Mutating a minibinder against a phage major tail tube protein

The target is a phage major tail tube protein from Betaproteobacteria, or possibly one domain of it.

Target sequence: MALPSKLKGFNLFHNGENFVGKIAEVTLPKLTRKMEDWQGGGMSGPIKVDFGNEGIQMEWTAGGFLKSVLQQYGITQHDGVLLRFAGGYQAEDSASYDAVEIVVKGRHMEIDPGTAKAKEDTAFKVTTVASYYKVSVNGEDIIEIDFVNMIEKINGNDLLAALRAAIGL

Starting binder sequence: ENPYENVRRLIRSVEEGAERLLRRAEEARREGNKEMADLYEFLGEILFSYVEYSREALEEILKRARQ

The two are predicted to dock like this:
């Protein structure tokens, strides 16, 4: 699986608050599968089965101090923070437009406000652990993972659930 | 619908989505939009990883069920 790309130019909404112009970059989370041995009745040996994702962590940075983000640090609810990153890209001579939305529900695991310097943008770094992660392009959901409700949709399809159901899991 | 045929159908559907994303990545790269090209490629590769895993798992399950 390819490493996540850093994305720039996104607007952040943090619990409904719009941080337009403050987001420097967003790193898409690494998706790591939990692979465990499984052996059904009548099988001659085990196979590796995907039991879902390892934890999802999202890193993002902002230029400037974000008090509301610090106020959410230490929230014990798994979905106490709602992040929405929204961006769009259009080539200068193209009529097409790609709208990207990333939604994360979770809690902040790490906040690094950086070193304050006079007249400089401070790199305010946040790592958010997700209990819900969704990526959409032009209104079409590409990936949706909800650890609480045990949902994992890929291109709108619950493929892994269908596979597990076919083998009795 | 046969559960195995349902899985095969969903695999094809996800694969078609992955192929579309990779075509969008190529288009974005030709237009000089590296960030969107990288995003489309990343998403397409994720979808292909689900396709690859699911095909291999289904094939192995069916092979062992015949033993």

All structures and effects described here come from computation, not from experiment.

Q: Consider Asn6Gln + Leu43Ile + Tyr53Phe in the binder. Does it raise, lower or preserve predicted binding?

A: It lowers it sharply, and the starting design remains the parent sequence. The variant cannot be placed reliably on the target. In the parent, Asn6 only grazes the target, Leu43 rests on its Val135, Ile142 and Ile143, and Tyr53 hydrogen-bonds to its Asp50 backbone. Isoleucine's different branching or the missing hydroxyl may matter, but the mutations cannot be separated.

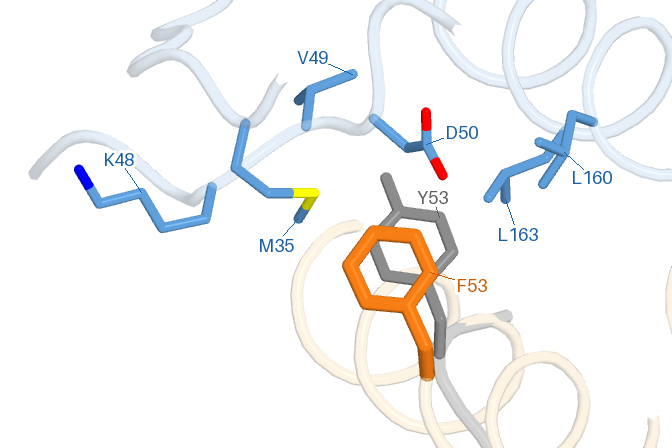
Tyr53Phe laid onto the parent's pose near target Met35, Asp50 and Leu163, with the old side chain gray, the new one orange and target residues blue. Only one of the repeated predictions is pictured each time, with dashes for its possible hydrogen bonds; some don't hold up in repeat predictions, and the text doesn't count them.

Q: Would you keep the Gly17Asp + Ser49Arg variant or drop it?

A: Drop it; predicted binding suffers badly, and no dependable complex emerges. The binder's Gly17 and Ser49 lie at the edge of contact with target Asn155 and Met1, respectively. Larger, charged side chains may not fit there, though this is only an inference.

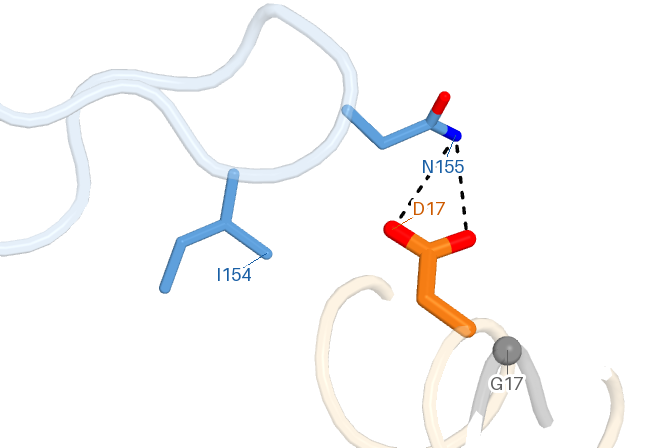
Gly17Asp beside target Ile154 and Asn155.

Q: Is the Tyr53Trp variant predicted to strengthen or weaken binding?

A: It is predicted to strengthen it, and becomes the parent sequence. Tyrosine touches the target's Met35, Val49, Asp50, Leu160 and Leu163, whereas tryptophan gives these up, along with the backbone hydrogen bond, and lies against target Arg33. A broad indole ring suits the flat face of an arginine, which may explain the gain. As the sole mutation, it earns the credit.

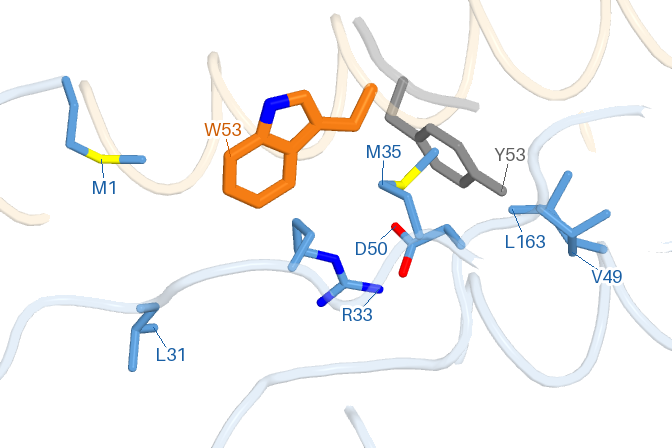
Tyr53Trp among target Arg33, Met35, Asp50 and Leu163.

Q: Could you tell me whether Ser13Asn + Glu56Arg tends to improve or spoil predicted binding?

A: It tends to improve it, so both mutations join the parent sequence. Asn13 keeps serine's hydrogen bond to target Asn157 and also nestles against that residue, as a longer amide can. Position 56 has no lasting target contact before or after. The contacts point toward Asn13, but an indirect effect of the charge reversal remains possible.

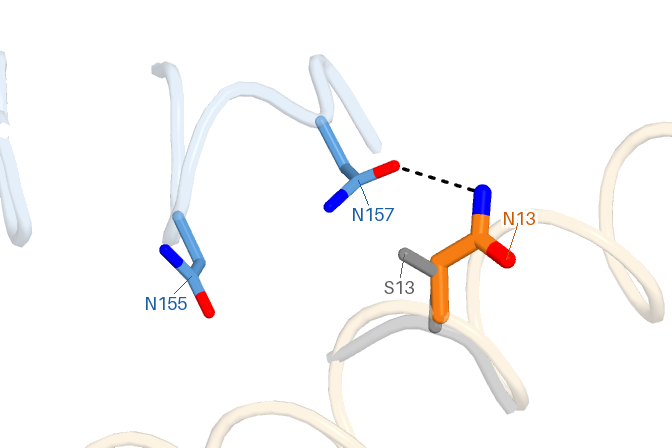
Ser13Asn beside target Asn155 and Asn157.

Q: Could Leu21Arg + Phe42Trp + Ile61Leu cost the binder some of its modelled grip?

A: Yes, the modelled grip loosens, and the parent stays. Arg21 still touches target Ile142 and forms a salt bridge to Glu140, but the binder's Arg24 loses its own bridge to that glutamate. Trp42 leaves target Leu3 and Pro4 for Pro29, Tyr133, Val135 and Ile143, while Leu61 adds target Trp38 and Ile47. These added contacts do not explain the decline, although the new salt bridge merely replaces an old one.

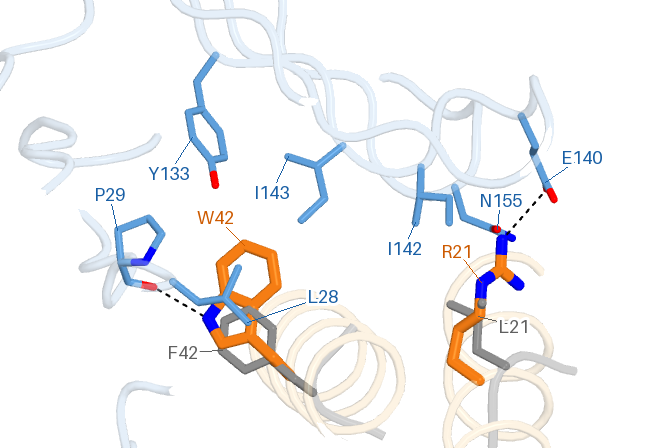
Phe42Trp and Leu21Arg with target Leu28, Pro29, Tyr133, Glu140 and Ile142.

Q: Consider Phe42Tyr + Glu45Lys + Tyr50Arg. Does predicted binding rise, fall or hold?

A: It falls, so none is carried forward. Tyr50 hydrogen-bonds to the target's Arg33, Asn53 and Glu152. Arg50 instead forms salt bridges to target Asp50 and Glu152, but brings a positive charge close to Arg33, and that repulsion may outweigh them. Tyr42 trades contact with target Pro4 for Ser5 and a hydrogen bond to the Pro29 backbone. Lys45 finds no stable partner.

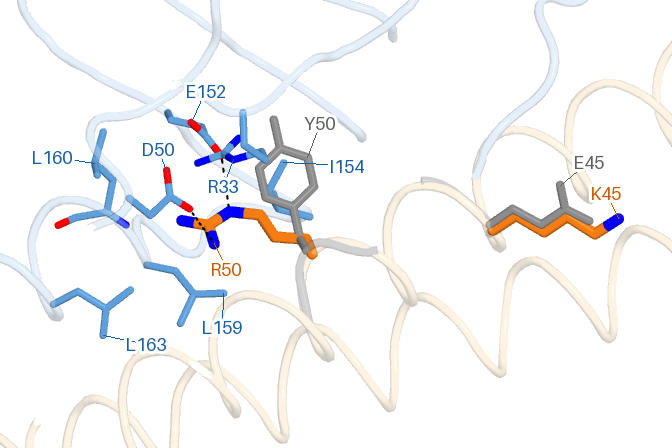
Tyr50Arg and Glu45Lys with target Arg33, Asp50 and Glu152.

Q: Would you keep or drop Ile46Thr + Tyr50Gln + Glu60Ala?

A: Keep it; predicted binding improves, making this the parent sequence. Gln50 retains a hydrogen bond to target Arg33 without adding charge, and lies against Leu31 and Ile154. The smaller Thr46 keeps target Leu31 but releases Ile143. Where Glu60 only brushed target Ile47, Ala60 sits on Trp38, and the binder's Ile61 now reaches target Phe51. Smaller side chains may let the second helix settle more snugly, though the credit belongs to the set.

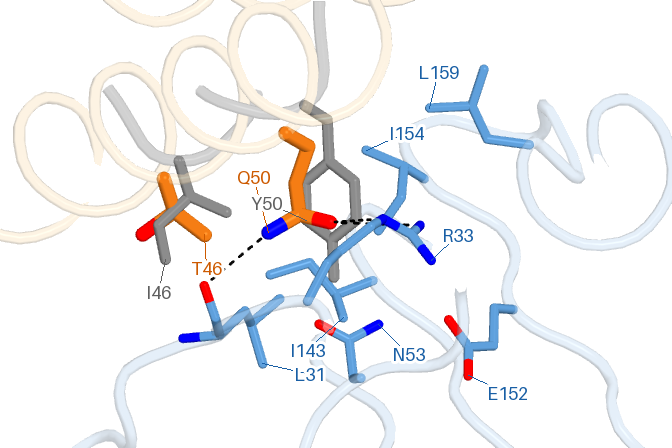
Tyr50Gln and Ile46Thr with target Leu31, Arg33, Ile143 and Ile154.

Q: Is Glu31Val + Phe42Arg expected to strengthen or weaken binding?

A: It is expected to weaken it, and is set aside. Val31 makes firmer contact with target Ala91 than glutamate does. Arg42, however, abandons the target's Pro4 and Leu28 and touches only Ser5. A charged side chain is probably a poor substitute for a phenyl ring on that nonpolar patch.

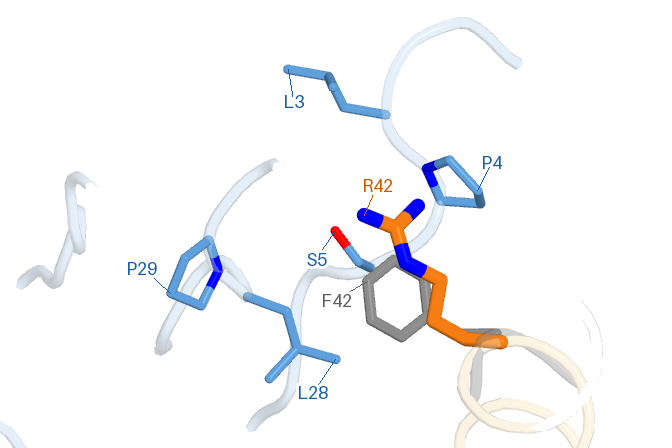
Phe42Arg near target Pro4, Ser5 and Leu28.

Q: I would like to know whether Leu10Tyr + Met36Leu tends to improve or spoil computed binding.

A: It spoils it severely, leaving no trustworthy arrangement of the two chains, so the parent stands. There, Leu10 leans on target Asn157, and Met36 lies among target Tyr89, Asp98 and Val100. Tyrosine may be too bulky for the first site, or branched leucine less adaptable than methionine in the second.

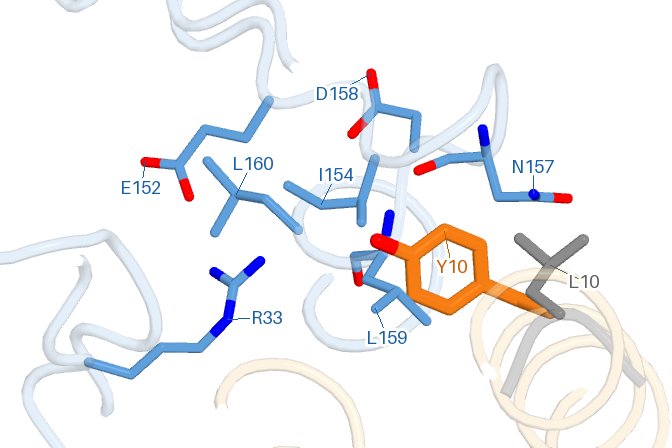
Leu10Tyr laid onto the parent's pose near target Asn157, Asp158 and Leu159.

Q: Could Glu35Lys + Leu39Lys + Glu45Phe cost the binder some of its predicted hold?

A: Yes, the predicted hold loosens greatly, and the variant is dropped. Its position on the target is too uncertain to read new contacts. In the parent, Glu35 touches target Tyr89, Glu45 skims Ala2, and Leu39 fits against Leu7 and Val100. Placing lysine's charge against those two hydrophobic residues is a plausible cause, though it is not tested alone.

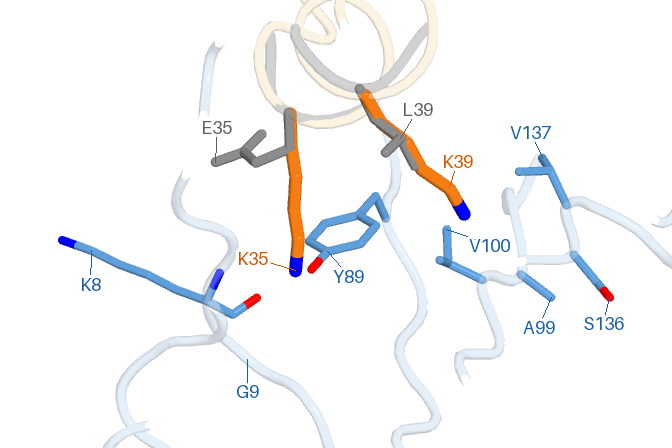
Glu35Lys and Leu39Lys laid onto the parent's pose near target Lys8, Tyr89 and Val100.

Q: Consider Leu58Tyr. Does it raise, lower or preserve modelled binding?

A: It lowers it, and leucine stays. Leu58 makes only glancing contact with target Leu163, and Tyr58 has no consistent partner. Nearby, the binder's Ala57 loses target Leu163 and its Ile61 loses target Phe51. The larger ring may therefore disturb how this end of the helix sits, while adding no contact of its own.

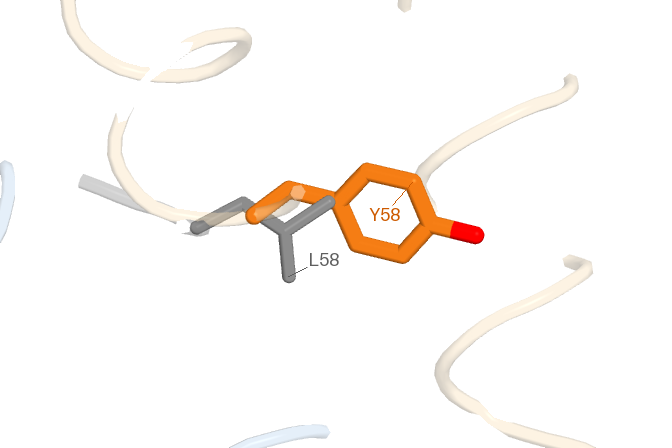
Leu58Tyr, with no target residue close enough to be drawn.

Q: Would you keep the Asn13Glu + Trp53Tyr + Arg64Lys variant or drop it?

A: Drop it; predicted binding suffers heavily. Glu13 loses the hydrogen bond to target Asn157, making a backbone bond to Asn155 instead. Tyr53 touches target Met35 and Asp50 but leaves Arg33. Lys64 engages target Met43, Ile47 and the Gly45 backbone more firmly than arginine does, without rescuing the variant. Undoing the helpful Tyr53Trp mutation probably accounts for part of the loss.

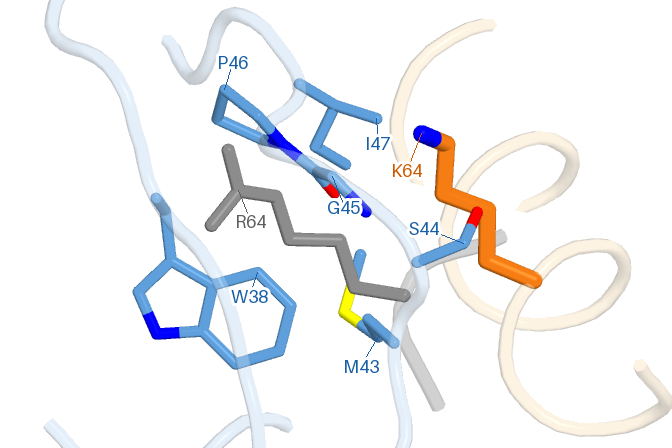
Arg64Lys beside target Met43, Gly45 and Ile47.

Q: Is Val14Ala + Phe42Glu + Ala57Thr predicted to strengthen or weaken binding?

A: It is predicted to weaken it drastically, with no credible complex, and the parent is retained. Each mutation alters a largely nonpolar contact. Val14 fills space by target Ile154, Asn157 and Leu159, Phe42 covers target Pro4 and Leu28, and Ala57 tucks against target Met35, Phe51 and Leu163. A cavity, a misplaced charge and crowding, respectively, are all possible causes.

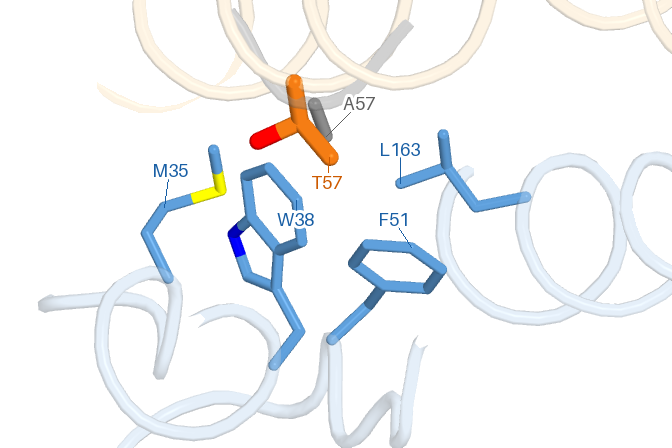
Ala57Thr laid onto the parent's pose among target Met35, Trp38, Phe51 and Leu163.

Q: Please tell me whether Ile11Val + Phe42Met tends to improve or spoil predicted binding.

A: It spoils it by a wide margin, so neither is kept. Position 11 only grazes target Leu159 with either side chain. Met42, like arginine before it, leaves target Pro4 and Leu28 for Ser5. Farther away, the binder's Gln50 and Ile61 lose target Ile154 and Phe51, respectively. Hydrophobicity alone seems insufficient at position 42, where shape probably matters too.

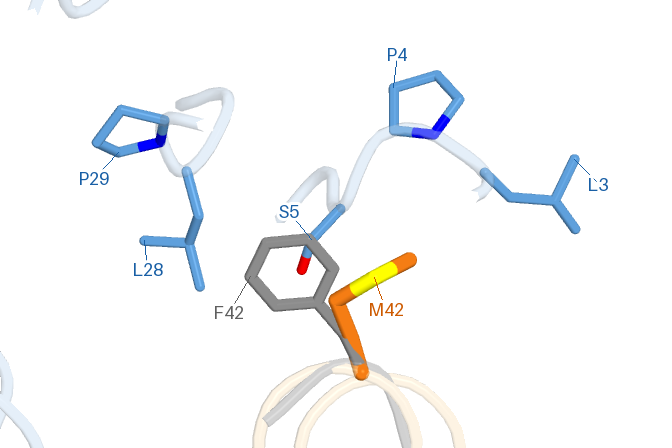
Phe42Met near target Pro4, Ser5 and Leu28.

Q: Could Gly17His + Tyr40Met cost the binder some of its computed grip?

A: Yes, the computed grip slackens greatly, and the parent is unchanged. His17 presses on target Asn155, which the binder's Leu47 no longer touches. Met40 hardly reaches target Val137, where tyrosine rests securely. Both variants that enlarge Gly17 fare very poorly, suggesting limited room, but each carries a second mutation that could be responsible.

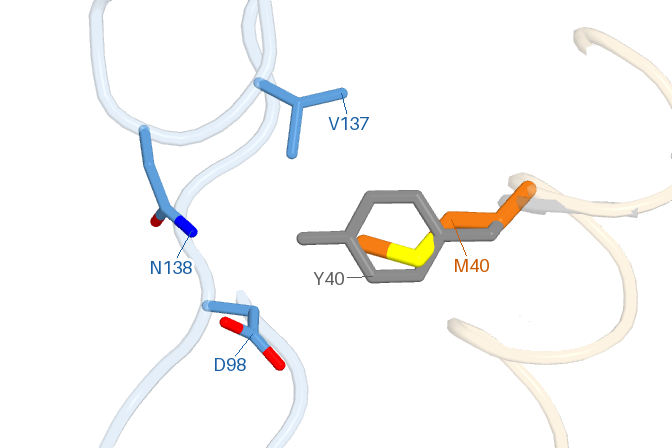
Tyr40Met near target Asp98, Val137 and Asn138.

Q: Consider Phe42Tyr + Glu45Arg + Ala60His. Does predicted binding go up, go down or stay level?

A: It goes down, and the variant is discarded. Tyr42 keeps target Leu28 and again hydrogen-bonds to the Pro29 backbone, but again loses Pro4. Arg45 has no steady partner, whereas glutamate skims target Ala2. His60 forfeits alanine's contact with target Trp38 and only brushes Met35. Losing either nonpolar contact could explain the result.

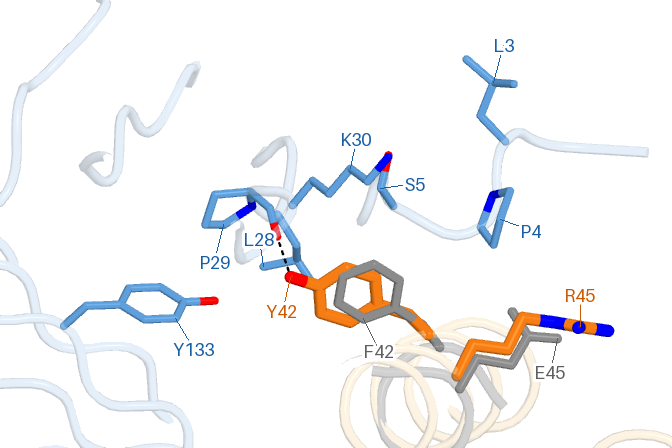
Phe42Tyr and Glu45Arg with target Pro4, Leu28 and Pro29.

Q: Would you keep or drop Gln50Met?

A: Drop it; predicted binding suffers. Methionine still touches target Ile154 but loses Leu31 and Arg33, including the hydrogen bond to the arginine. The two side chains are similar in length, so this single mutation suggests that glutamine's amide matters. A neutral hydrogen-bond partner for Arg33 is something tyrosine and glutamine supply here, and arginine and methionine do not.

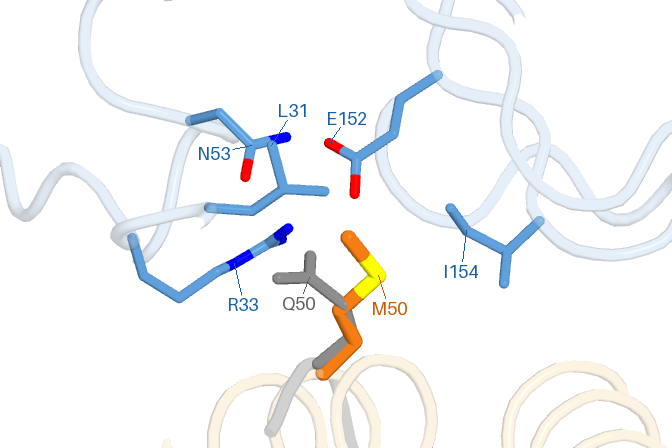
Gln50Met among target Leu31, Arg33 and Ile154.

The best design overall carries Ser13Asn + Ile46Thr + Tyr50Gln + Tyr53Trp + Glu56Arg + Glu60Ala. It is predicted to bind far better than the starting design, and its interface is modelled with confidence.

Final binder sequence: ENPYENVRRLIRNVEEGAERLLRRAEEARREGNKEMADLYEFLGETLFSQVEWSRRALEAILKRARQ

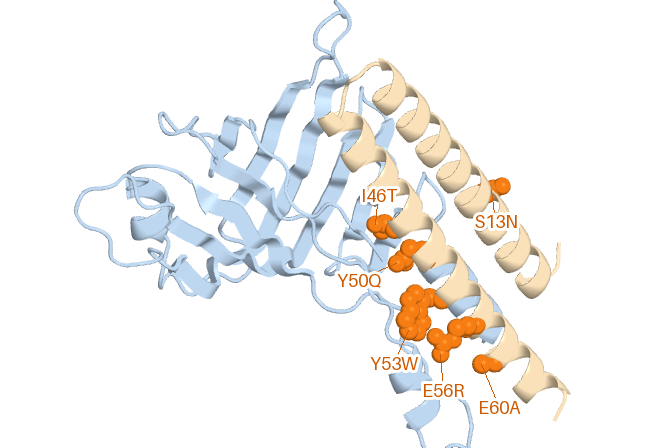
The whole final complex, with the target pale blue, the binder pale orange and the side chains that differ from the start as orange spheres.

The predictions favor a mostly nonpolar face on the binder's second helix, with a few neutral polar contacts. The clearest preferences surround target Arg33: tryptophan at binder position 53 to lie against it, and glutamine at 50 to hydrogen-bond with it. On the first helix, they favor asparagine at 13 beside target Asn157, alongside the retained Val14 near Ile154 and Arg24 paired with Glu140.

Other preferences rest on grouped mutations and are less certain. Binder Met36, Leu39, Tyr40 and Leu43 cover the target surface around Tyr89, Val100, Val135, Val137 and Ile142. Phe42 covers target Pro4 and Leu28, and every variant replacing it loses the Pro4 contact or cannot be placed. Small side chains appear to suit binder positions 17, 46, 57 and 60, with Ile61 reaching target Phe51 and Ile167.

The models argue against positive charge next to target Arg33, charged side chains on the nonpolar patches, and tyrosine at binder position 58. Extra contacts alone do not guarantee better predicted binding, especially when they displace existing ones.